Edits to a minibinder against a transcriptional repressor from Mycobacteriales

The binder covered a surface of a Mycobacteriales transcriptional repressor formed by helices and neighboring strands and loops, where aliphatic and aromatic side chains lay among charged ones. All structures and effects described here were computed, and none was confirmed by experiment.

Target sequence: MARADHDLHPEPAGQRYARQLLRGHGLRCTVPRLVVLSALESARDRGHLTVAQIRDEVSAAGHEVDLTTVYRTVSTLVDATVLHALVVDERVASYGLTDTPHHHAVCTGCGAIDEVPAADLSAALAAARSGSRFALPDTAGLTLHGLCPTCQRA

Starting binder sequence: NKEKSVEQAKKIIEYFEEEVKEFAEEYEGADELNARILLKKLKRKKFPFEGVFQILAKEGDKEEIKKLYDEFEEKFKKFIEKFKKKLQ

Backbone model:
Amino acid sequence: MARADHDLHPEPAGQRYARQLLRGHGLRCTVPRLVVLSALESARDRGHLTVAQIRDEVSAAGHEVDLTTVYRTVSTLVDATVLHALVVDERVASYGLTDTPHHHAVCTGCGAIDEVPAADLSAALAAARSGSRFALPDTAGLTLHGLCPTCQRA
Amino acid sequence: NKEKSVEQAKKIIEYFEEEVKEFAEEYEGADELNARILLKKLKRKKFPFEGVFQILAKEGDKEEIKKLYDEFEEKFKKFIEKFKKKLQ
């Protein structure tokens, strides 16, 4: 490994993941796509993010994007099935990576979101897949509506 | 900050109007089944657009952003009615 006059690793590890994901979907690796996907990968365990939350995560990572750029970017990535959108009662979309099963319970009282483990719903999804004429992918998500513990005690 | 949110709202409207125009052009050549598919796709794209306007209204000039949204909504409504007429 000889001397280099510039950074030997010019992109963060999260952008390497984003680049691989974009290439796997046949998409060009533009800066907005890289930083948005890196933000969503970093926030994977927190679930889906809104456009504003994505902008804030990108900013915290040291990049600057406005809401317009984030909106255009996630729209393109949803069309390409790289991302999937989750929409709740307020017509506010949040976005998550499509490559993992994600199931959610949404509180009809306050909008609180809980993740439902994929293993707990695998039989239900298999039954839905058997009962539908549609080709339902393994990454299909279920959104269930109910009351969170706080709203149950109201 | 408020002036930036209004500018972003205008840019998002322009972007979505381009999307609507592209859908309209594809619709011109579509049979009835494909036209119904296109309508569903367009409705799905409008959902995130509405959400972004709610964010911009919270962060910026709510009255000006609401005015921009209402003006766009009237145009979109008229376009959708025209779109639906071709499905019969």

The 88-residue binder began with its first helix against target D66, L67, T68, Y71 and R72. Its second helix lay over target V51, A52, L67, Y71, V87 and A93 and formed salt bridges with target R55, D79 and R91. Each round was compared with the working design, the best one up to that point. Edited positions always belong to the binder.

Round 1. E59R reversed the charge of a second-helix glutamate that formed a salt bridge with target R55. Predicted affinity was lower, and the starting sequence remained the working design. The variant could not be placed reliably on the target, but trading an attractive pair for two neighboring positive charges was a plausible cause.

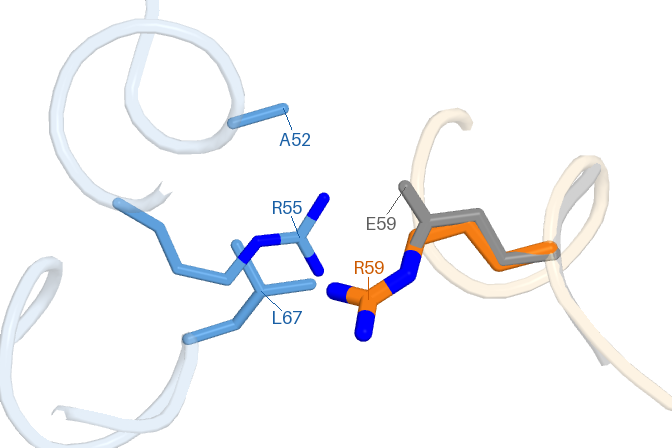
E59R near target A52, R55 and L67, with the variant laid onto the earlier pose and, as in all close-ups, the old side chain gray, the new one orange and target residues blue. Each close-up shows one of several predicted models, with close polar atoms joined by dashes; the discussion ignores those that don't recur across predictions.

Round 2. F47Y+F49W+L56I altered three hydrophobic residues of the second helix. F47 had rested on target V87 and R91, F49 on target Y71, and L56 on target L67. The combination was computed to be unfavorable and was dropped. Its binding mode was uncertain, so the effects of the added hydroxyl, the larger ring and the shifted branch point could not be told apart.

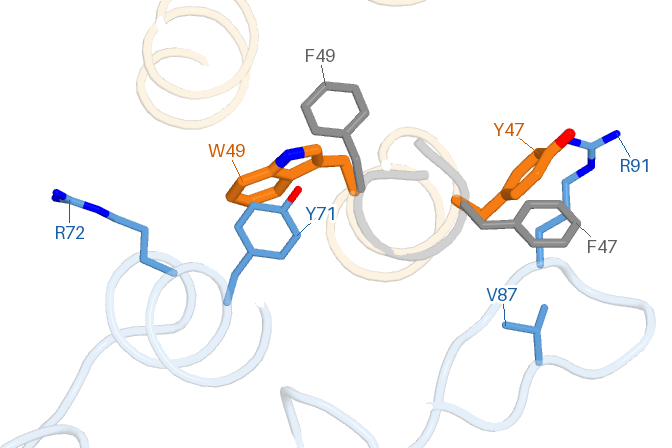
F47Y+F49W, laid onto the earlier pose, with target Y71, R72, V87 and R91.

Round 3. F49Y added a hydroxyl to the ring that lay against target Y71. This edit was predicted to be harmful and was not kept. No dependable model of the complex emerged. A hydroxyl is costly to bury without a partner, so position 49 may have needed a wholly nonpolar side chain.

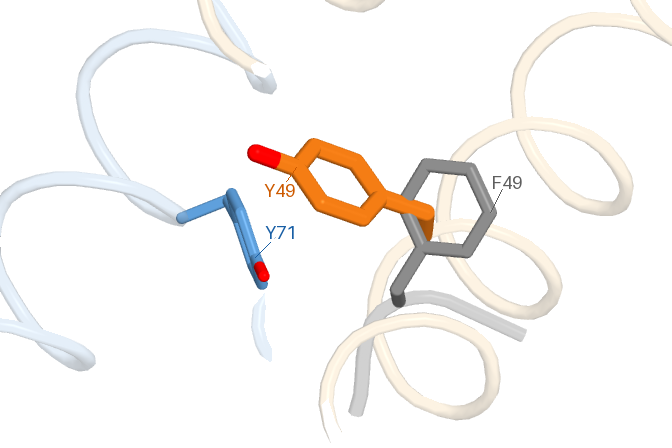
F49Y beside target Y71.

Round 4. Y15L replaced a first-helix tyrosine that contacted target Y71 and R72. The predicted effect was deleterious, and the tyrosine stayed. Although the variant's position on the target was unresolved, leucine probably lacked the broad, flat face that an aromatic ring offers to tyrosine and arginine side chains.

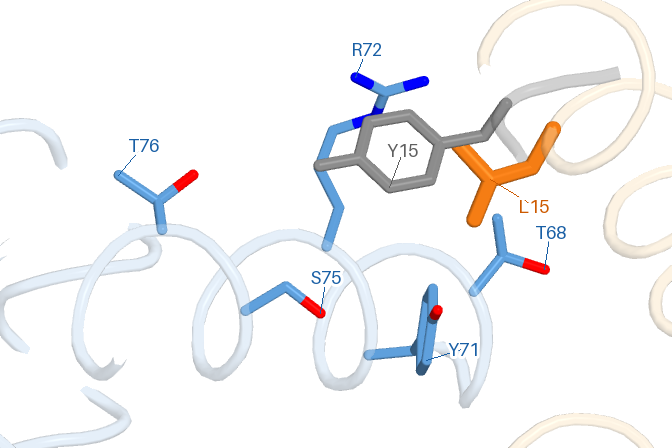
Y15L with target T68, Y71, R72, S75 and T76.

Round 5. K45N+E59D changed two salt-bridging residues of the second helix, K45 opposite target D79 and E59 opposite target R55. Together they lowered predicted affinity and were discarded. There was no trustworthy pose to inspect. Removing one charge and shortening the reach of the other may have weakened both pairings at once.

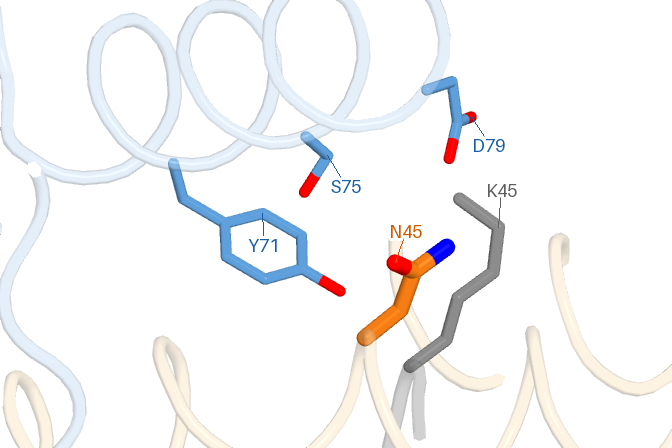
K45N with target Y71, S75 and D79.

Round 6. In F16L+K45E+L56Q, the original F16 had only grazed target Y71, while K45 paired with target D79 and L56 touched target L67. The set was computed to be unfavorable, leaving the working design unchanged. The placement was again uncertain. An acid facing target D79 could have been repelled, but the other two edits may also have contributed.

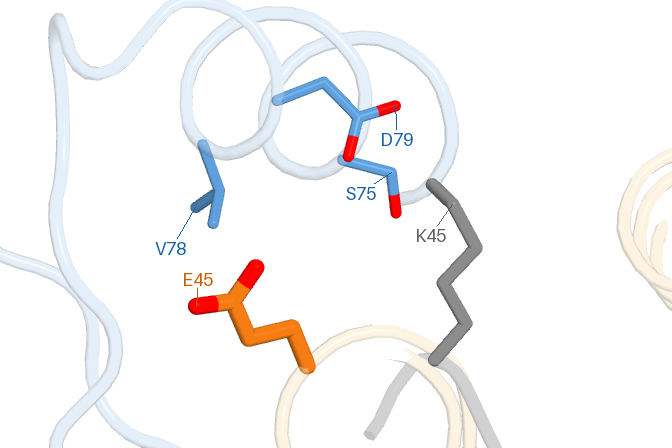
K45E with target S75, V78 and D79.

Round 7. E50I+L56F replaced the second-helix glutamate paired with target R91 and the leucine lying on target L67. Predicted affinity fell, and neither edit was retained. Without a credible pose, it remained unclear whether the hydrophobic residue at position 50 or the bulkier ring at position 56 was responsible.

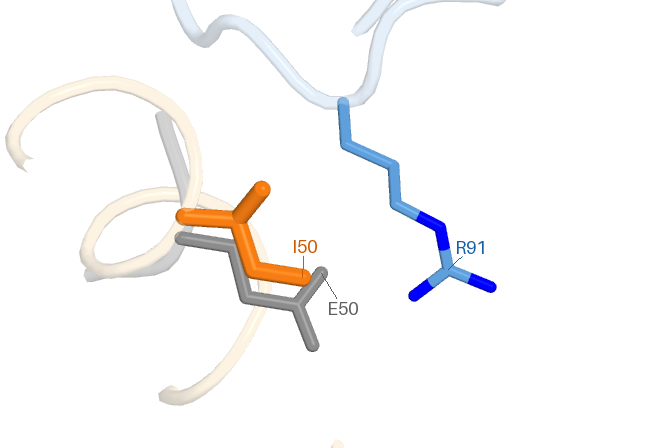
E50I, laid onto the earlier pose, beside target R91.

Round 8. Y15N+K45I+E50S removed the ring against target Y71 and R72 along with the charges paired with target D79 and R91. The variant was rejected because the edits were predicted to be harmful. It had no well-defined binding mode. Loss of the ring echoed round 4, although its share of this result was not isolated.

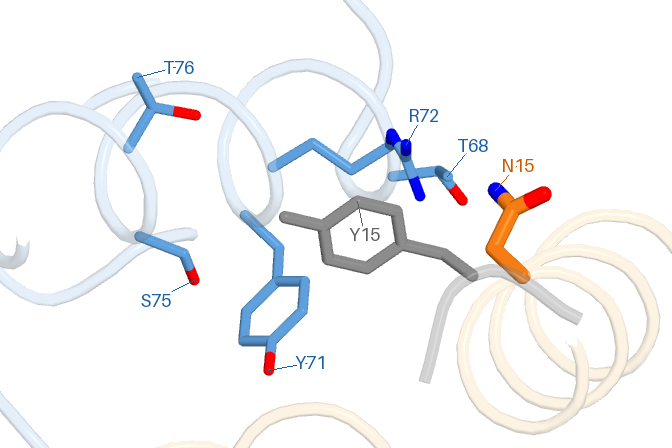
Y15N with target T68, Y71, R72, S75 and T76.

Round 9. F49I+E50R+E59D changed the phenylalanine on target Y71 and the glutamates bridging to target R91 and R55. The net effect was predicted to be neutral, so the starting design was kept. I49 still packed against target Y71, R50 merely brushed target E90, and D59 had no consistent partner. Elsewhere, binder E19 gained a hydrogen bond to target S75, and binder K11 left target T68. In this combination, a nonpolar side chain without a ring apparently sufficed at position 49, and both salt bridges were dispensable.

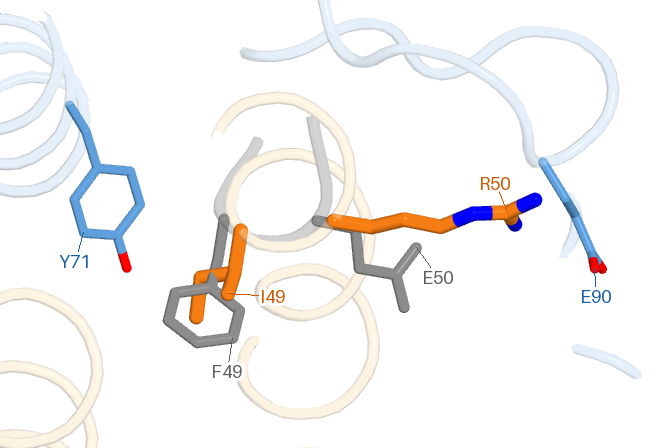
F49I+E50R with target Y71 and E90, the old binder laid onto the new pose.

Round 10. Y15F+E50D removed the hydroxyl from the ring on target Y71 and R72 and shortened the acid paired with target R91. Predicted affinity was much higher, and this variant became the working design. F15 kept both contacts and also reached target S75, to which binder E19 formed a hydrogen bond. D50 made no lasting contact with the target. A less polar ring may have settled more comfortably against the target helix, but neither edit was tested alone.

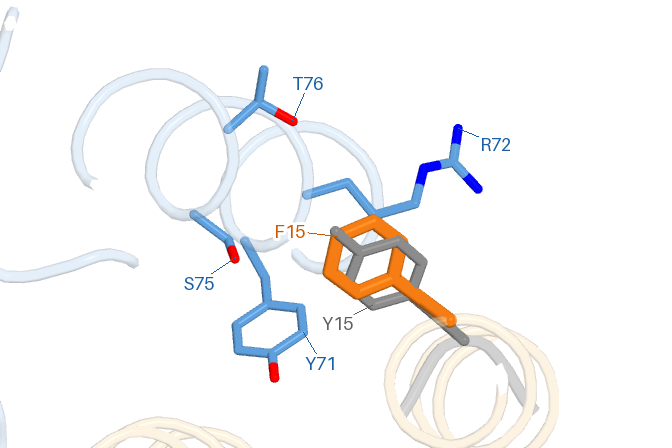
Y15F with target Y71, R72, S75 and T76.

Round 11. P48L replaced a second-helix proline that touched target A93. The edit was predicted to be beneficial and was carried forward. L48 lay among target V51, Y71, V74, S75 and Y95. New hydrogen bonds joined binder E19 to target Y71 and binder K45 to target S75, and binder V52 contacted target V51, while binder F15 lost its contact with target S75. Leucine probably filled a largely hydrophobic hollow that proline was too short to reach.

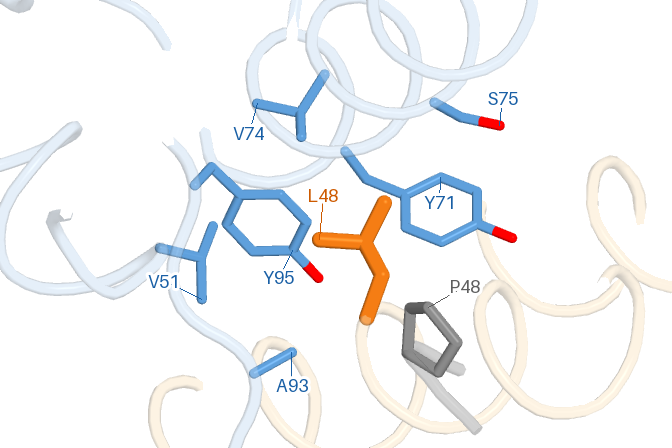
P48L with target V51, Y71, V74, S75, A93 and Y95.

Round 12. L33V+L48I+L56D changed three leucines of the second helix. L33 had no regular target contact, L48 occupied the hollow by target Y71 and Y95, and L56 rested on target L67. The result was computed to be strongly unfavorable, and all three leucines were retained. I48 touched target Y71, V78 and Y95 but no longer V51, V74 or S75, and neither V33 nor D56 engaged the target. Binder E19 also lost its hydrogen bonds to target Y71 and S75. A poorer fit in the hollow and lost packing on target L67 were both possible causes.

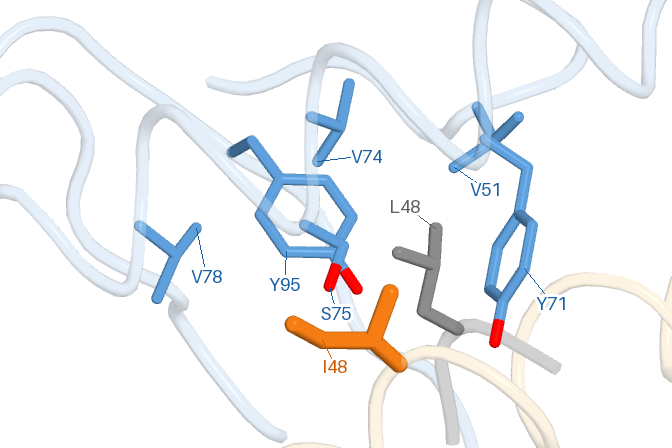
L48I with target V51, Y71, V74, S75, V78 and Y95.

Round 13. K45N, this time alone, replaced a lysine that now hydrogen-bonded to target S75 as well as pairing with target D79. It was predicted to be harmless, but offered no gain and was not adopted. N45 formed a hydrogen bond to target D79. Binder R44 made a salt bridge to the same aspartate and packed on target V78, and binder K41 also touched target D79. These neighbors may have compensated for the missing charge, which the earlier design in round 5 perhaps could not do while E59 was also changed.

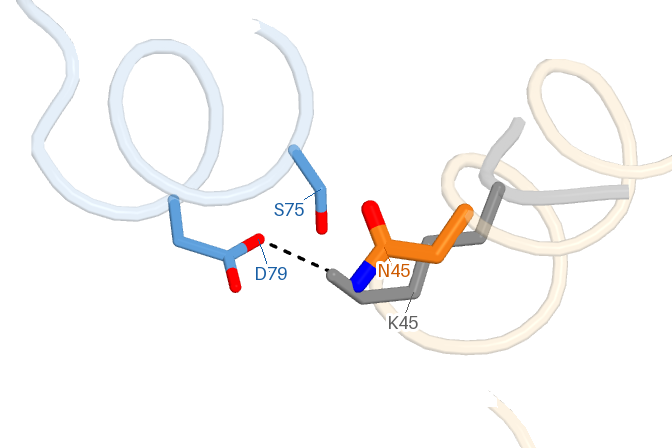
K45N with target S75 and D79.

Round 14. I12A+G51E+Q54R trimmed a first-helix isoleucine that lay on target T68 and Y71 and altered two second-helix positions with no persistent target contact. Predicted affinity rose, and all three edits entered the working design. A12 still touched target Y71, and binder E51 packed against target V51 and V92. R54 lay along target R91 and hydrogen-bonded to its backbone, despite their like charges. Binder F47 shifted from target V87 toward V92 and A93, and binder F15 regained target S75, while the contacts of binder E19 with target Y71 and binder L48 with target V74 lapsed. Wider coverage around target R91 and V92 may explain the gain, though no single edit could be credited.

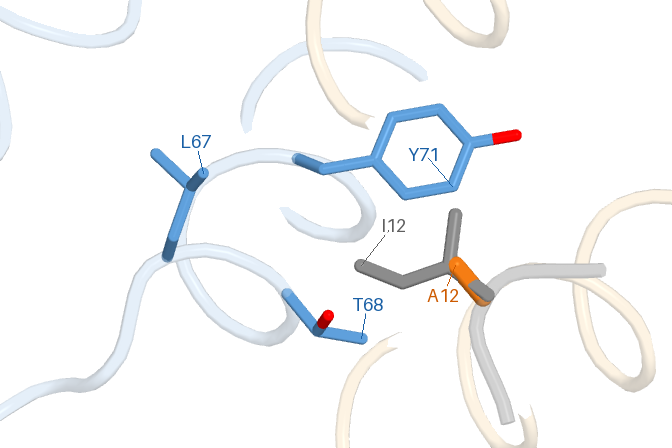
I12A with target L67, T68 and Y71.

Round 15. L48Y+E51K replaced the leucine among target V51, Y71, S75 and Y95 and the glutamate against target V51 and V92. The pair was predicted to be highly deleterious and was set aside. Y48 lay outside the hollow, on target A85, V87 and A93. K51 packed on target R91 and hydrogen-bonded to the backbone of target E90 and R91. Binder F47 moved back to target V87, losing target R91, V92 and A93. Tyrosine may have been too large for the hollow, although the charge reversal could also have driven this rearrangement.

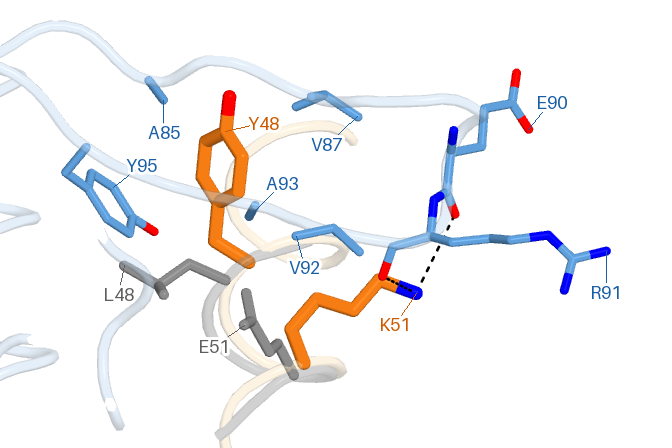
L48Y+E51K with target A85, V87, E90, R91, V92, A93 and Y95.

Round 16. A12N+K41R+V52W changed the alanine on target Y71, a second-helix lysine at the fringe of target D79, and the valine on target L67 and Y71. Predicted affinity was far lower, so the working design stood. N12 hydrogen-bonded to target T68, R41 found no stable partner, and W52 contacted target V51, L67 and Y71. Binder Q8 lost its packing on target D66 and its hydrogen bonds to the backbone of target L67 and T68. The bulky tryptophan or the polar asparagine may have disturbed the close fit around target Y71.

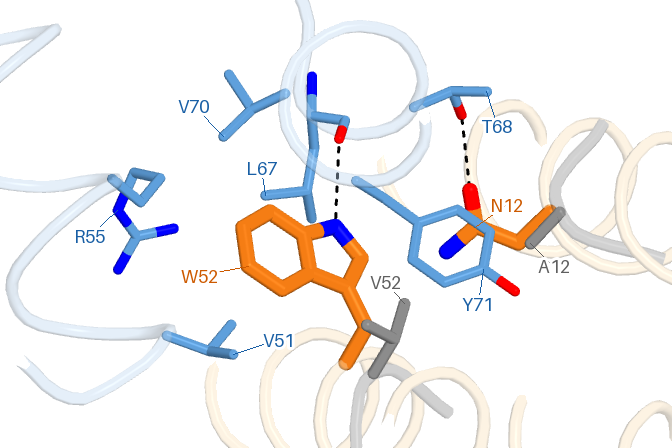
A12N+V52W with target V51, R55, L67, T68, V70 and Y71.

Round 17. L56K put a long, charged side chain in place of the leucine on target L67. The edit was predicted to be neutral and was not carried forward. K56 packed against target T68 and hydrogen-bonded to it, and binder V52 gained contact with target V51. Binder Q8 lost the same interactions as in round 16, suggesting that their loss alone did not explain that decline. The new contacts may have offset the old ones here.

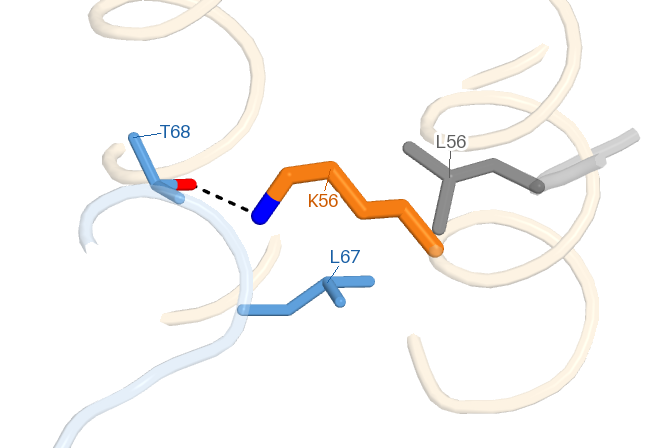
L56K with target L67 and T68.

The best design overall came from round 14 and carried I12A+Y15F+P48L+E50D+G51E+Q54R. Its predicted affinity was much higher than that of the starting binder, and its interface was modelled with confidence.

Final binder sequence: NKEKSVEQAKKAIEFFEEEVKEFAEEYEGADELNARILLKKLKRKKFLFDEVFRILAKEGDKEEIKKLYDEFEEKFKKFIEKFKKKLQ

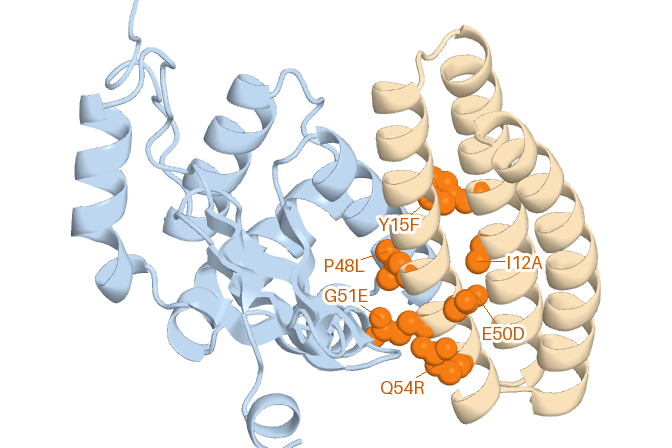
The whole final complex, with the target pale blue, the binder pale orange and the side chains that differ from the start as orange spheres.

The predictions favored a nonpolar core around target Y71. Its best-supported feature was leucine at binder position 48, reaching the hollow between target V51, Y71, S75 and Y95. Position 15 suited an aromatic ring, with phenylalanine in the best design. Position 49 accepted phenylalanine or, in one combination, isoleucine. Small side chains at positions 12 and 52 completed the core, and binder I55 and L56 covered target L67, although lysine was tolerated at position 56.

At the rim, the favored design set binder F47, E51 and R54 against the surface around target R91 and V92, placed basic residues near target D79, and kept binder E59 opposite target R55. Individual polar contacts, including those of binder Q8, K45 and the original E50, appeared replaceable in some settings. The predictions argued most directly against leucine at position 15, tyrosine at 49 and arginine at 59. Isoleucine or tyrosine at 48, asparagine at 12, tryptophan at 52 and acids at 45 or 56 also warranted caution, although each was tested only alongside other edits.